Small polar contacts and snug helices: redesigning a minibinder against a bacterial synthase

Our target is 2-C-methyl-D-erythritol 2,4-cyclodiphosphate synthase from bacteria, an enzyme of the non-mevalonate route to isoprenoids. The binder is a 94-residue helical minibinder. Structures and binding effects alike are computed here, not measured, and any of them could be wrong.

The target chain reads: MRIGQGYDIHRLVEGRPLILGGIRIPYEKGLLGHSDADVLTHAIMDALLGAAALRDIGYYFPPEDERWKGADSILLLQQVVQLVGQEGWRIANVDSVVVAEQPKLKPHIPAIQARLAEAMQLSPKQVGVKATTNEKLGPVGQGEAMAAFAVVLLLER

The starting binder reads: RRKLSFGEFYNAIVELMEKKGFTYDEISEIMGILSEAGVEFAEEIAEYEEEISEEGEGKLSEEERKKLAEEMKAELMKEKPPEAIKRILKKLNQ

In silico complex, binder last:
Amino acid sequence: MRIGQGYDIHRLVEGRPLILGGIRIPYEKGLLGHSDADVLTHAIMDALLGAAALRDIGYYFPPEDERWKGADSILLLQQVVQLVGQEGWRIANVDSVVVAEQPKLKPHIPAIQARLAEAMQLSPKQVGVKATTNEKLGPVGQGEAMAAFAVVLLLER
Amino acid sequence: RRKLSFGEFYNAIVELMEKKGFTYDEISEIMGILSEAGVEFAEEIAEYEEEISEEGEGKLSEEERKKLAEEMKAELMKEKPPEAIKRILKKLNQ
């Protein structure tokens, strides 16, 4: 079996939709990036890739490649799941944390779990999603960014 | 018609409520109830693609929003969320 971890951070800016785990979160700001900037999905993708000892997201989905401009990160996640599967692995479970001050994410957690589980062909019970603040410390604590951590366990097929 | 995922359906309702002028707090409250119900009944929601429409896009008055929000909450408290969701979408598209 294999473990992997992922971490990602994006700026929080006005004028963009806030997408986390493929779910549109009602808020006045959204995350900035080349794709839809879904920081949670990206952290999970890197955790999967790392657990399989593959390269990172930037290797498989270069920002200069026009195919990925504005891309839905759920579609990228599905491709990562295929890559990991081709290496002979299956996903046992995923756990994750979103670090953000606002908005409150608690109402949306079940929907996020369902969307991510669906994309990875898992039960929602295999996908942990948690949220916490950064206690008003640093850029995340000042509402300038959101970060995410993910850990995955892979088993041999 | 293809089946919609719960997430795709969730996102469509959020977007529609935003276009109708609901506040983020109003949307979060309604969608939180839906999120809890949808996970429990996810398989029952899957085929609701046609109600995702931009028709009737005009913003609601404050009085209209508050009335509709209370109706949506009342519908979502019933035991059969998929039917409640269909009624809510019809009201949002008026």

In the starting model, two binder helices do the work. On helix 1, Phe6 and Tyr10 lie against the target's Ala111, Tyr10 also reaches the target's His108, Asn11 hydrogen-bonds to the backbone of the target's Gly22 and Arg24, and Glu18 forms a salt bridge with that same Arg24. On helix 2, Tyr24 covers the target's Pro26, Tyr27 and Glu28, Ser35 hydrogen-bonds to the backbone of the target's Pro107 and Ala111, and Val39 rests on the target's Pro110. Each mutant is compared with the incumbent, the best design so far.

The first mutant carries F6Y, Y10F and E15R on helix 1, and S35T on helix 2. Phe6 touches the target's Ala111, Tyr10 touches Ile23, Ala111 and His108, Glu15 lies along Arg24, and Ser35 holds the backbone of Pro107 and Ala111. Here is the call for F6Y/Y10F/E15R/S35T: predicted binding is down, by a wide margin. The incumbent stays. The model gives no trustworthy placement for this mutant, so its new contacts are unknown. One likely contributor is E15R, which would set a positive charge beside the target's positive Arg24.

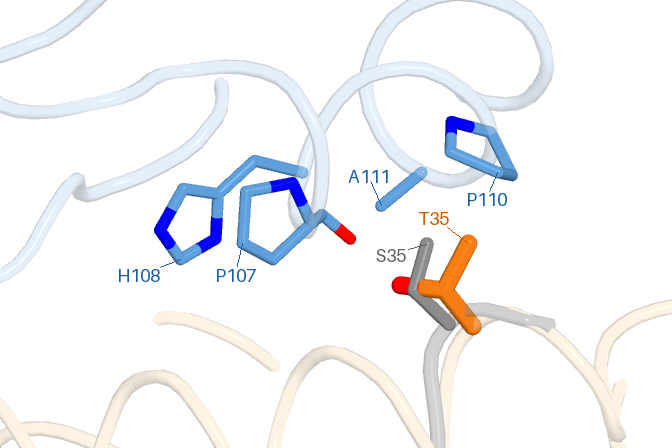
Close-up of S35T, laid onto the earlier design's pose, with the old side chain gray, the new one orange and the target's Pro107, His108, Pro110 and Ala111 blue. The close-ups each come from a single predicted structure, whose polar contacts are dashed; only those that persist from model to model count as bonds in the text.

Next come N11D and E18Q on helix 1, with S28R on helix 2. Asn11 hydrogen-bonds to the backbone of the target's Gly22 and Arg24, Glu18 pairs with Arg24, and Ser28 lightly grazes Pro26, Pro107 and His108. Tagged N11D/E18Q/S28R; the binder now is predicted to bind the target much less readily, and the incumbent stands. Again no reliable pose emerges. E18Q removes the charge that pairs with the target's Arg24, which may be part of the cost.

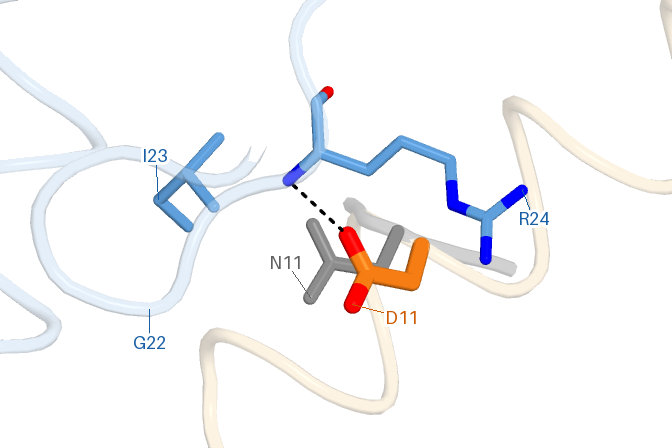
Close-up of N11D beside the target's Gly22, Ile23 and Arg24.

The next mutant combines G7A on helix 1, I27M on helix 2, E54F in a loop and I85L on helix 5. Gly7 only brushes the target's Ile23 and Arg115, Ile27 sits on Pro26, and the other two touch nothing on the target. Variant G7A/I27M/E54F/I85L is annotated as affinity-enhancing, a prediction, and all four replacements carry forward. Ala7 now rests against the target's Arg115, and Met27 keeps Pro26. The added methyl at position 7 may help, though the four are not separated.

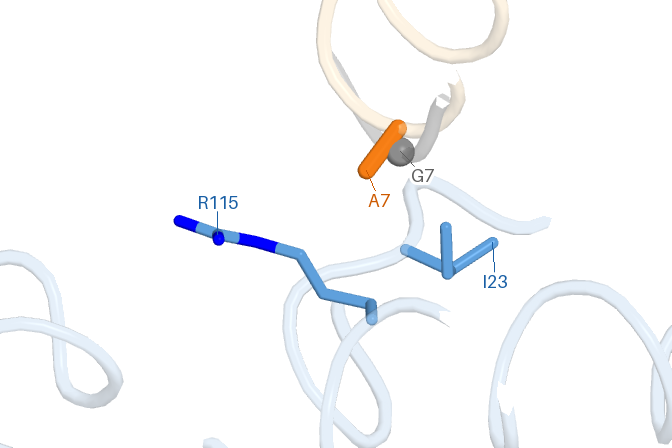
Close-up of G7A near the target's Ile23 and Arg115.

Now a single replacement, N93Q, on helix 5, where Asn93 has no contact with the target. Mutant: N93Q; predicted classification: affinity-enhancing. It becomes the incumbent. Gln93 does not reach the target either, so the contacts leave the gain unexplained.

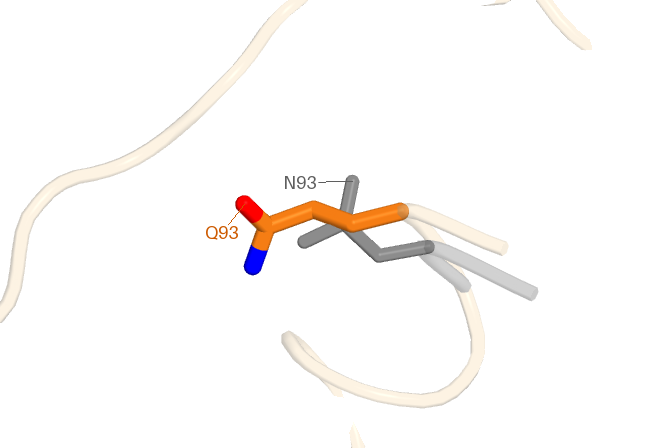
Close-up of N93Q, with no target residue close enough to be drawn.

The following mutant has S5G in the loop before helix 1, Y10R on helix 1, and M31A and E36K on helix 2. Ser5 skims the target's Glu118, Tyr10 holds Ile23, Ala111 and His108, Met31 skims Pro26, Pro107 and His108, and Glu36 makes no steady contact. Against the running best, the S5G/Y10R/M31A/E36K variant loses heavily on predicted affinity, and is dropped. Arg10 still hydrogen-bonds to the target's His108 and touches Ala111, but leaves Ile23. Ser35 also loses its backbone hydrogen bonds to Pro107 and Ala111. Arginine's lack of an aromatic ring may matter here.

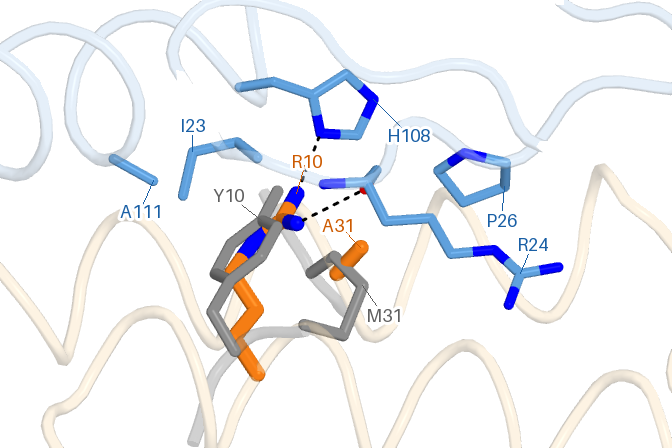
Close-up of Y10R and M31A with the target's Ile23, Arg24, Pro26, His108 and Ala111.

Then Y10F and N11D on helix 1 join S35T and V39G on helix 2. Tyr10 and Asn11 have the contacts already described, Ser35 holds the target's backbone at Pro107 and Ala111, and Val39 covers Pro110. Here is the call for Y10F/N11D/S35T/V39G: predicted binding is sharply down. The incumbent remains. The pose is too uncertain to read contacts from. V39G strips away the side chain that covers the target's Pro110, a plausible part of the loss.

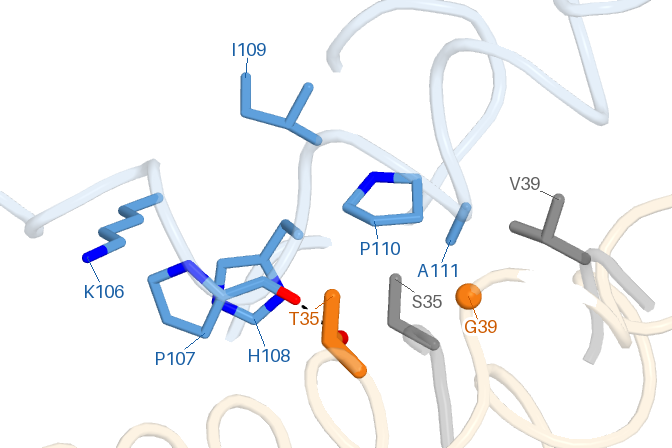
Close-up of S35T and V39G near the target's Lys106, Pro107, His108, Ile109, Pro110 and Ala111.

Position 39 returns with V39A on helix 2, alongside S61P in a loop and A74E on helix 4. Val39 sits on the target's Pro110; Ser61 and Ala74 are away from the interface. Tagged V39A/S61P/A74E; the binder now is predicted to bind the target more readily, and all three replacements are kept. Ala39 still meets Pro110. Ser28 gains a hydrogen bond to the target's His108, while Glu15 loses a salt bridge with Arg24. A small nonpolar side chain appears sufficient at 39, but the gain belongs to the group.

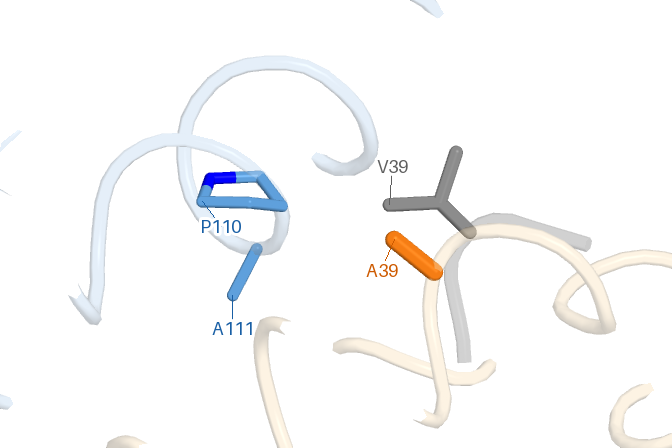
Close-up of V39A beside the target's Pro110 and Ala111.

The next mutant brings Y10S on helix 1 and G32L, S35Y and A39Y on helix 2. Tyr10 holds the target's Ile23, Ala111 and His108, Gly32 skims Pro107 and His108, Ser35 bonds to backbone and touches His108, and Ala39 meets Pro110. Variant Y10S/G32L/S35Y/A39Y is annotated as strongly affinity-lowering, as a prediction, so the incumbent stays. Ser10 and Tyr39 have no steady target contact. Tyr35 touches Pro107, His108 and Ala111 but makes no hydrogen bond to them. Bulk at 35 and 39 probably fits poorly.

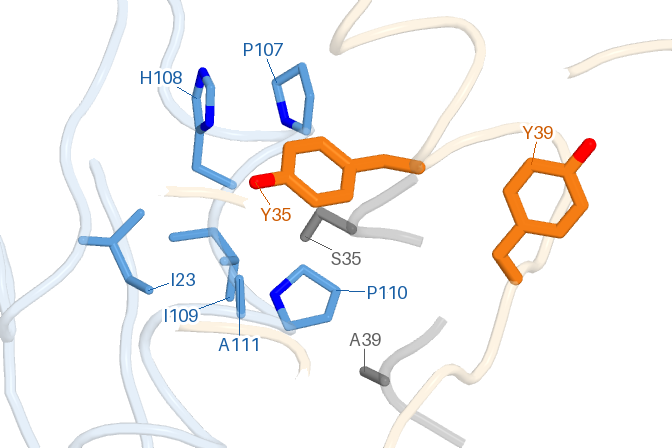
Close-up of S35Y and A39Y with the target's Ile23, Pro107, His108, Ile109, Pro110 and Ala111.

Now S5N in the leading loop and Y24K near the start of helix 2. Ser5 skims the target's Glu118, and Tyr24 covers Pro26, Tyr27 and Glu28. Mutant: S5N/Y24K; predicted classification: strongly affinity-reducing. The incumbent is unchanged. Asn5 gains a hydrogen bond to Glu118, and Lys24 gains a salt bridge with Glu28, yet Lys24 gives up Pro26, as does Met31. The new polar contacts evidently don't compensate in the model, perhaps because lysine lacks the ring.

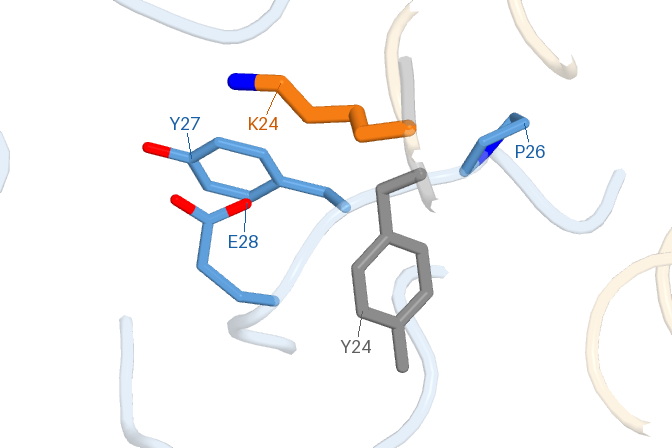
Close-up of Y24K with the target's Pro26, Tyr27 and Glu28.

Tyr24 is replaced again, by Y24F, together with E18D on helix 1 and T23D and I52E in loops. Glu18 pairs with the target's Arg24, Tyr24 covers the same three residues, and the loop positions touch nothing. Against the running best, the E18D/T23D/Y24F/I52E variant loses badly on predicted affinity, and is set aside. Asp18 keeps the salt bridge and Phe24 keeps all three neighbors. Only Met31's contact with Pro26 disappears, so the contacts don't really explain the size of the drop.

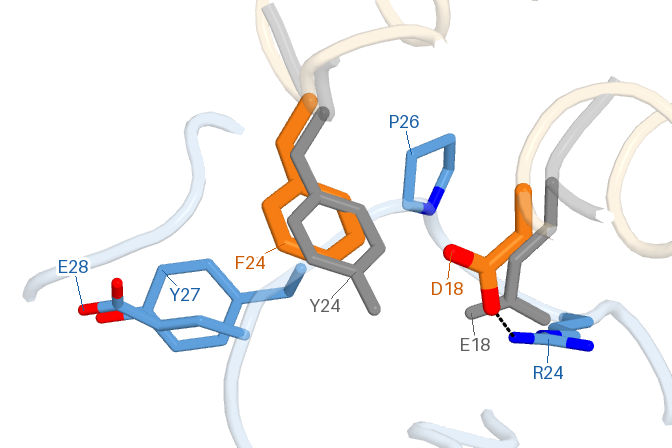
Close-up of Y24F and E18D near the target's Arg24, Pro26, Tyr27 and Glu28.

Next are S5Y in the leading loop, A7N on helix 1 and S28N on helix 2. Ser5 skims the target's Glu118, Ala7 rests on Arg115, and Ser28 hydrogen-bonds to His108. Here is the call for S5Y/A7N/S28N: predicted binding is down, and far down. The incumbent holds. Asn7 stays on Arg115, and Asn28 keeps its hydrogen bond and adds Pro26. Elsewhere, Asn11 loses Ile23 and Met31 loses Pro26. Those losses may contribute, but no single replacement can be blamed.

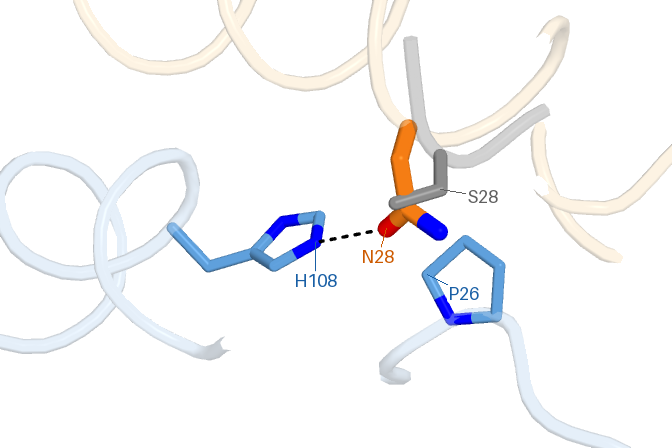
Close-up of S28N beside the target's Pro26 and His108.

The next set is I13L on helix 1, M31L on helix 2, F54E in a loop and Q93N on helix 5. Only Met31 touches the target, at Pro26. Tagged I13L/M31L/F54E/Q93N; the binder now is predicted to bind the target much less readily, and nothing carries forward. Leu31 touches both Pro26 and His108, but Ser28 loses its hydrogen bond to His108 and Ala39 loses Pro110. A small shift of helix 2 could account for this, though the cause is not isolated.

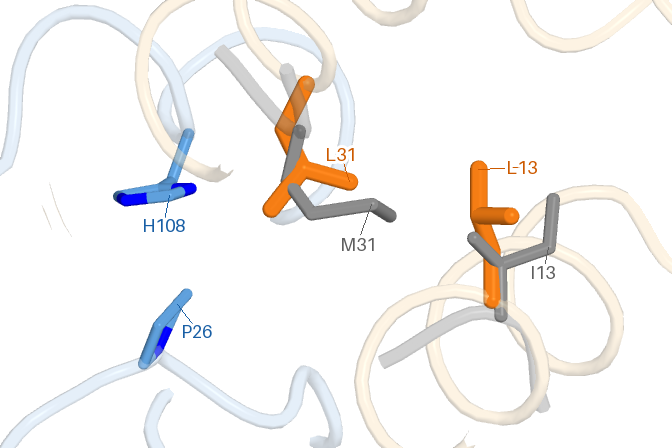
Close-up of M31L and I13L with the target's Pro26 and His108.

Then S28D on helix 2 pairs with E40P in the loop that follows. Ser28 hydrogen-bonds to the target's His108; Glu40 touches nothing there. Variant S28D/E40P is annotated as affinity-enhancing, again a prediction, and both replacements stay. Asp28 keeps the hydrogen bond to His108, while Asn11 loses its contact with Ile23. A compact polar side chain seems to suit position 28, but E40P may matter as much.

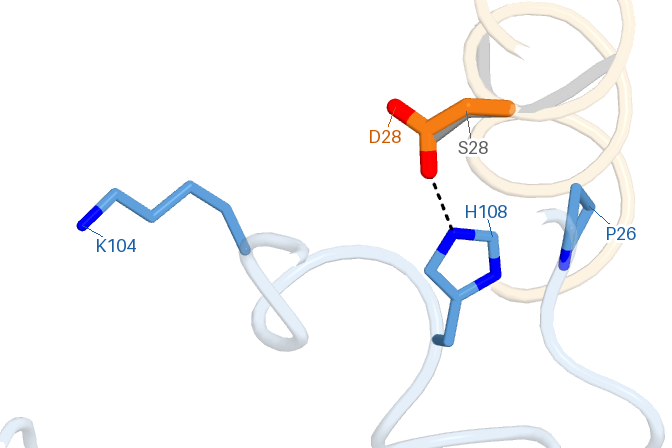
Close-up of S28D near the target's Pro26, Lys104 and His108.

Position 28 changes back with D28S, joined by L4Y in the leading loop, E8D on helix 1 and Y48L in a loop. Asp28 bonds to the target's His108; the others are off the interface. Mutant: L4Y/E8D/D28S/Y48L; predicted classification: affinity-enhancing. All four carry forward. Ser28 keeps the bond to His108, Asn11 regains Ile23, and Ser35 adds His108, backbone included. The closer fit may help, but its source among the four is unclear.

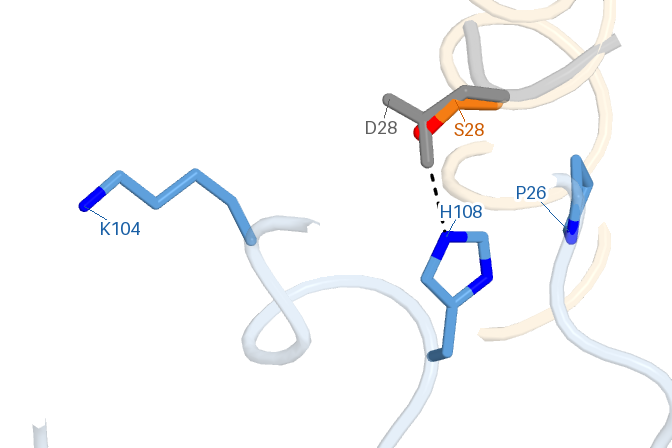
Close-up of D28S near the target's Pro26, Lys104 and His108.

Now E55D alone, in a loop where Glu55 has no target contact. Against the running best, the E55D variant ties on predicted affinity, so the incumbent stays. Asp55 touches nothing on the target either. Swapping one acid for another away from the interface plausibly changes little.

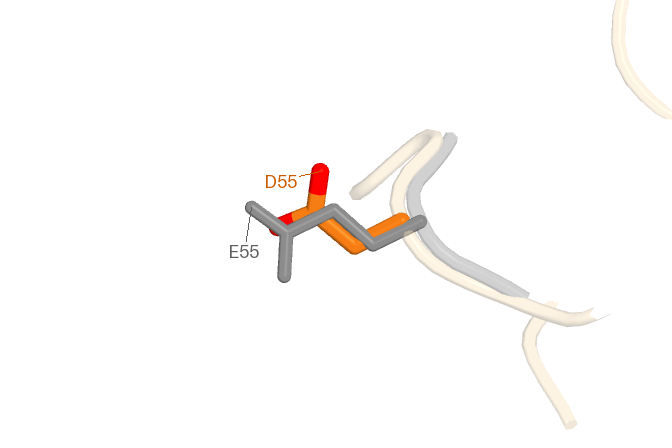
Close-up of E55D, with no target residue close enough to be drawn.

The overall best is therefore the mutant that brought in L4Y/E8D/D28S/Y48L, with everything kept before it. It is predicted to bind far better than the starting design, though whether it binds at all is unknown.

The best design reads: RRKYSFADFYNAIVELMEKKGFTYDEMSEIMGILSEAGAPFAEEIAELEEEISFEGEGKLPEEERKKLAEEMKEELMKEKPPEALKRILKKLQQ

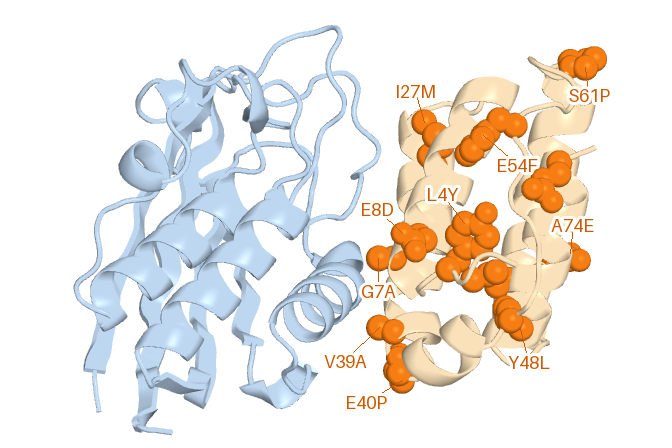
The whole final complex, target pale blue and binder pale orange, with side chains that differ from the start shown as orange spheres.

So what does this target want from a binder? The predictions favor an aromatic ring with a hydroxyl at binder position 10, against the target's Ile23, His108 and Ala111: Phe, Arg and Ser all appear only in losing mutants. They favor Tyr at 24 over the target's Pro26, Tyr27 and Glu28, and Asn at 11 for the backbone of Gly22 and Arg24. They favor keeping Glu at 18 opposite the target's Arg24, though Asp preserves that salt bridge and its loss comes in company.

On helix 2, keep Ser at 35, where both Thr and Tyr sit in losing groups, and a small nonpolar residue at 39 over Pro110: Ala does well, while Gly and Tyr do not. Position 28 accepts Ser or Asp beside His108, and Met at 31 looks safer than Ala or Leu. Avoid extra positive charge near the target's Arg24, and bulk where helix 2 runs close to Pro107 through Ala111. Most of these replacements were tested in groups, so treat each as a lead to test singly. And remember N93Q: a change far from the interface can also shift the prediction, for reasons the contacts do not show.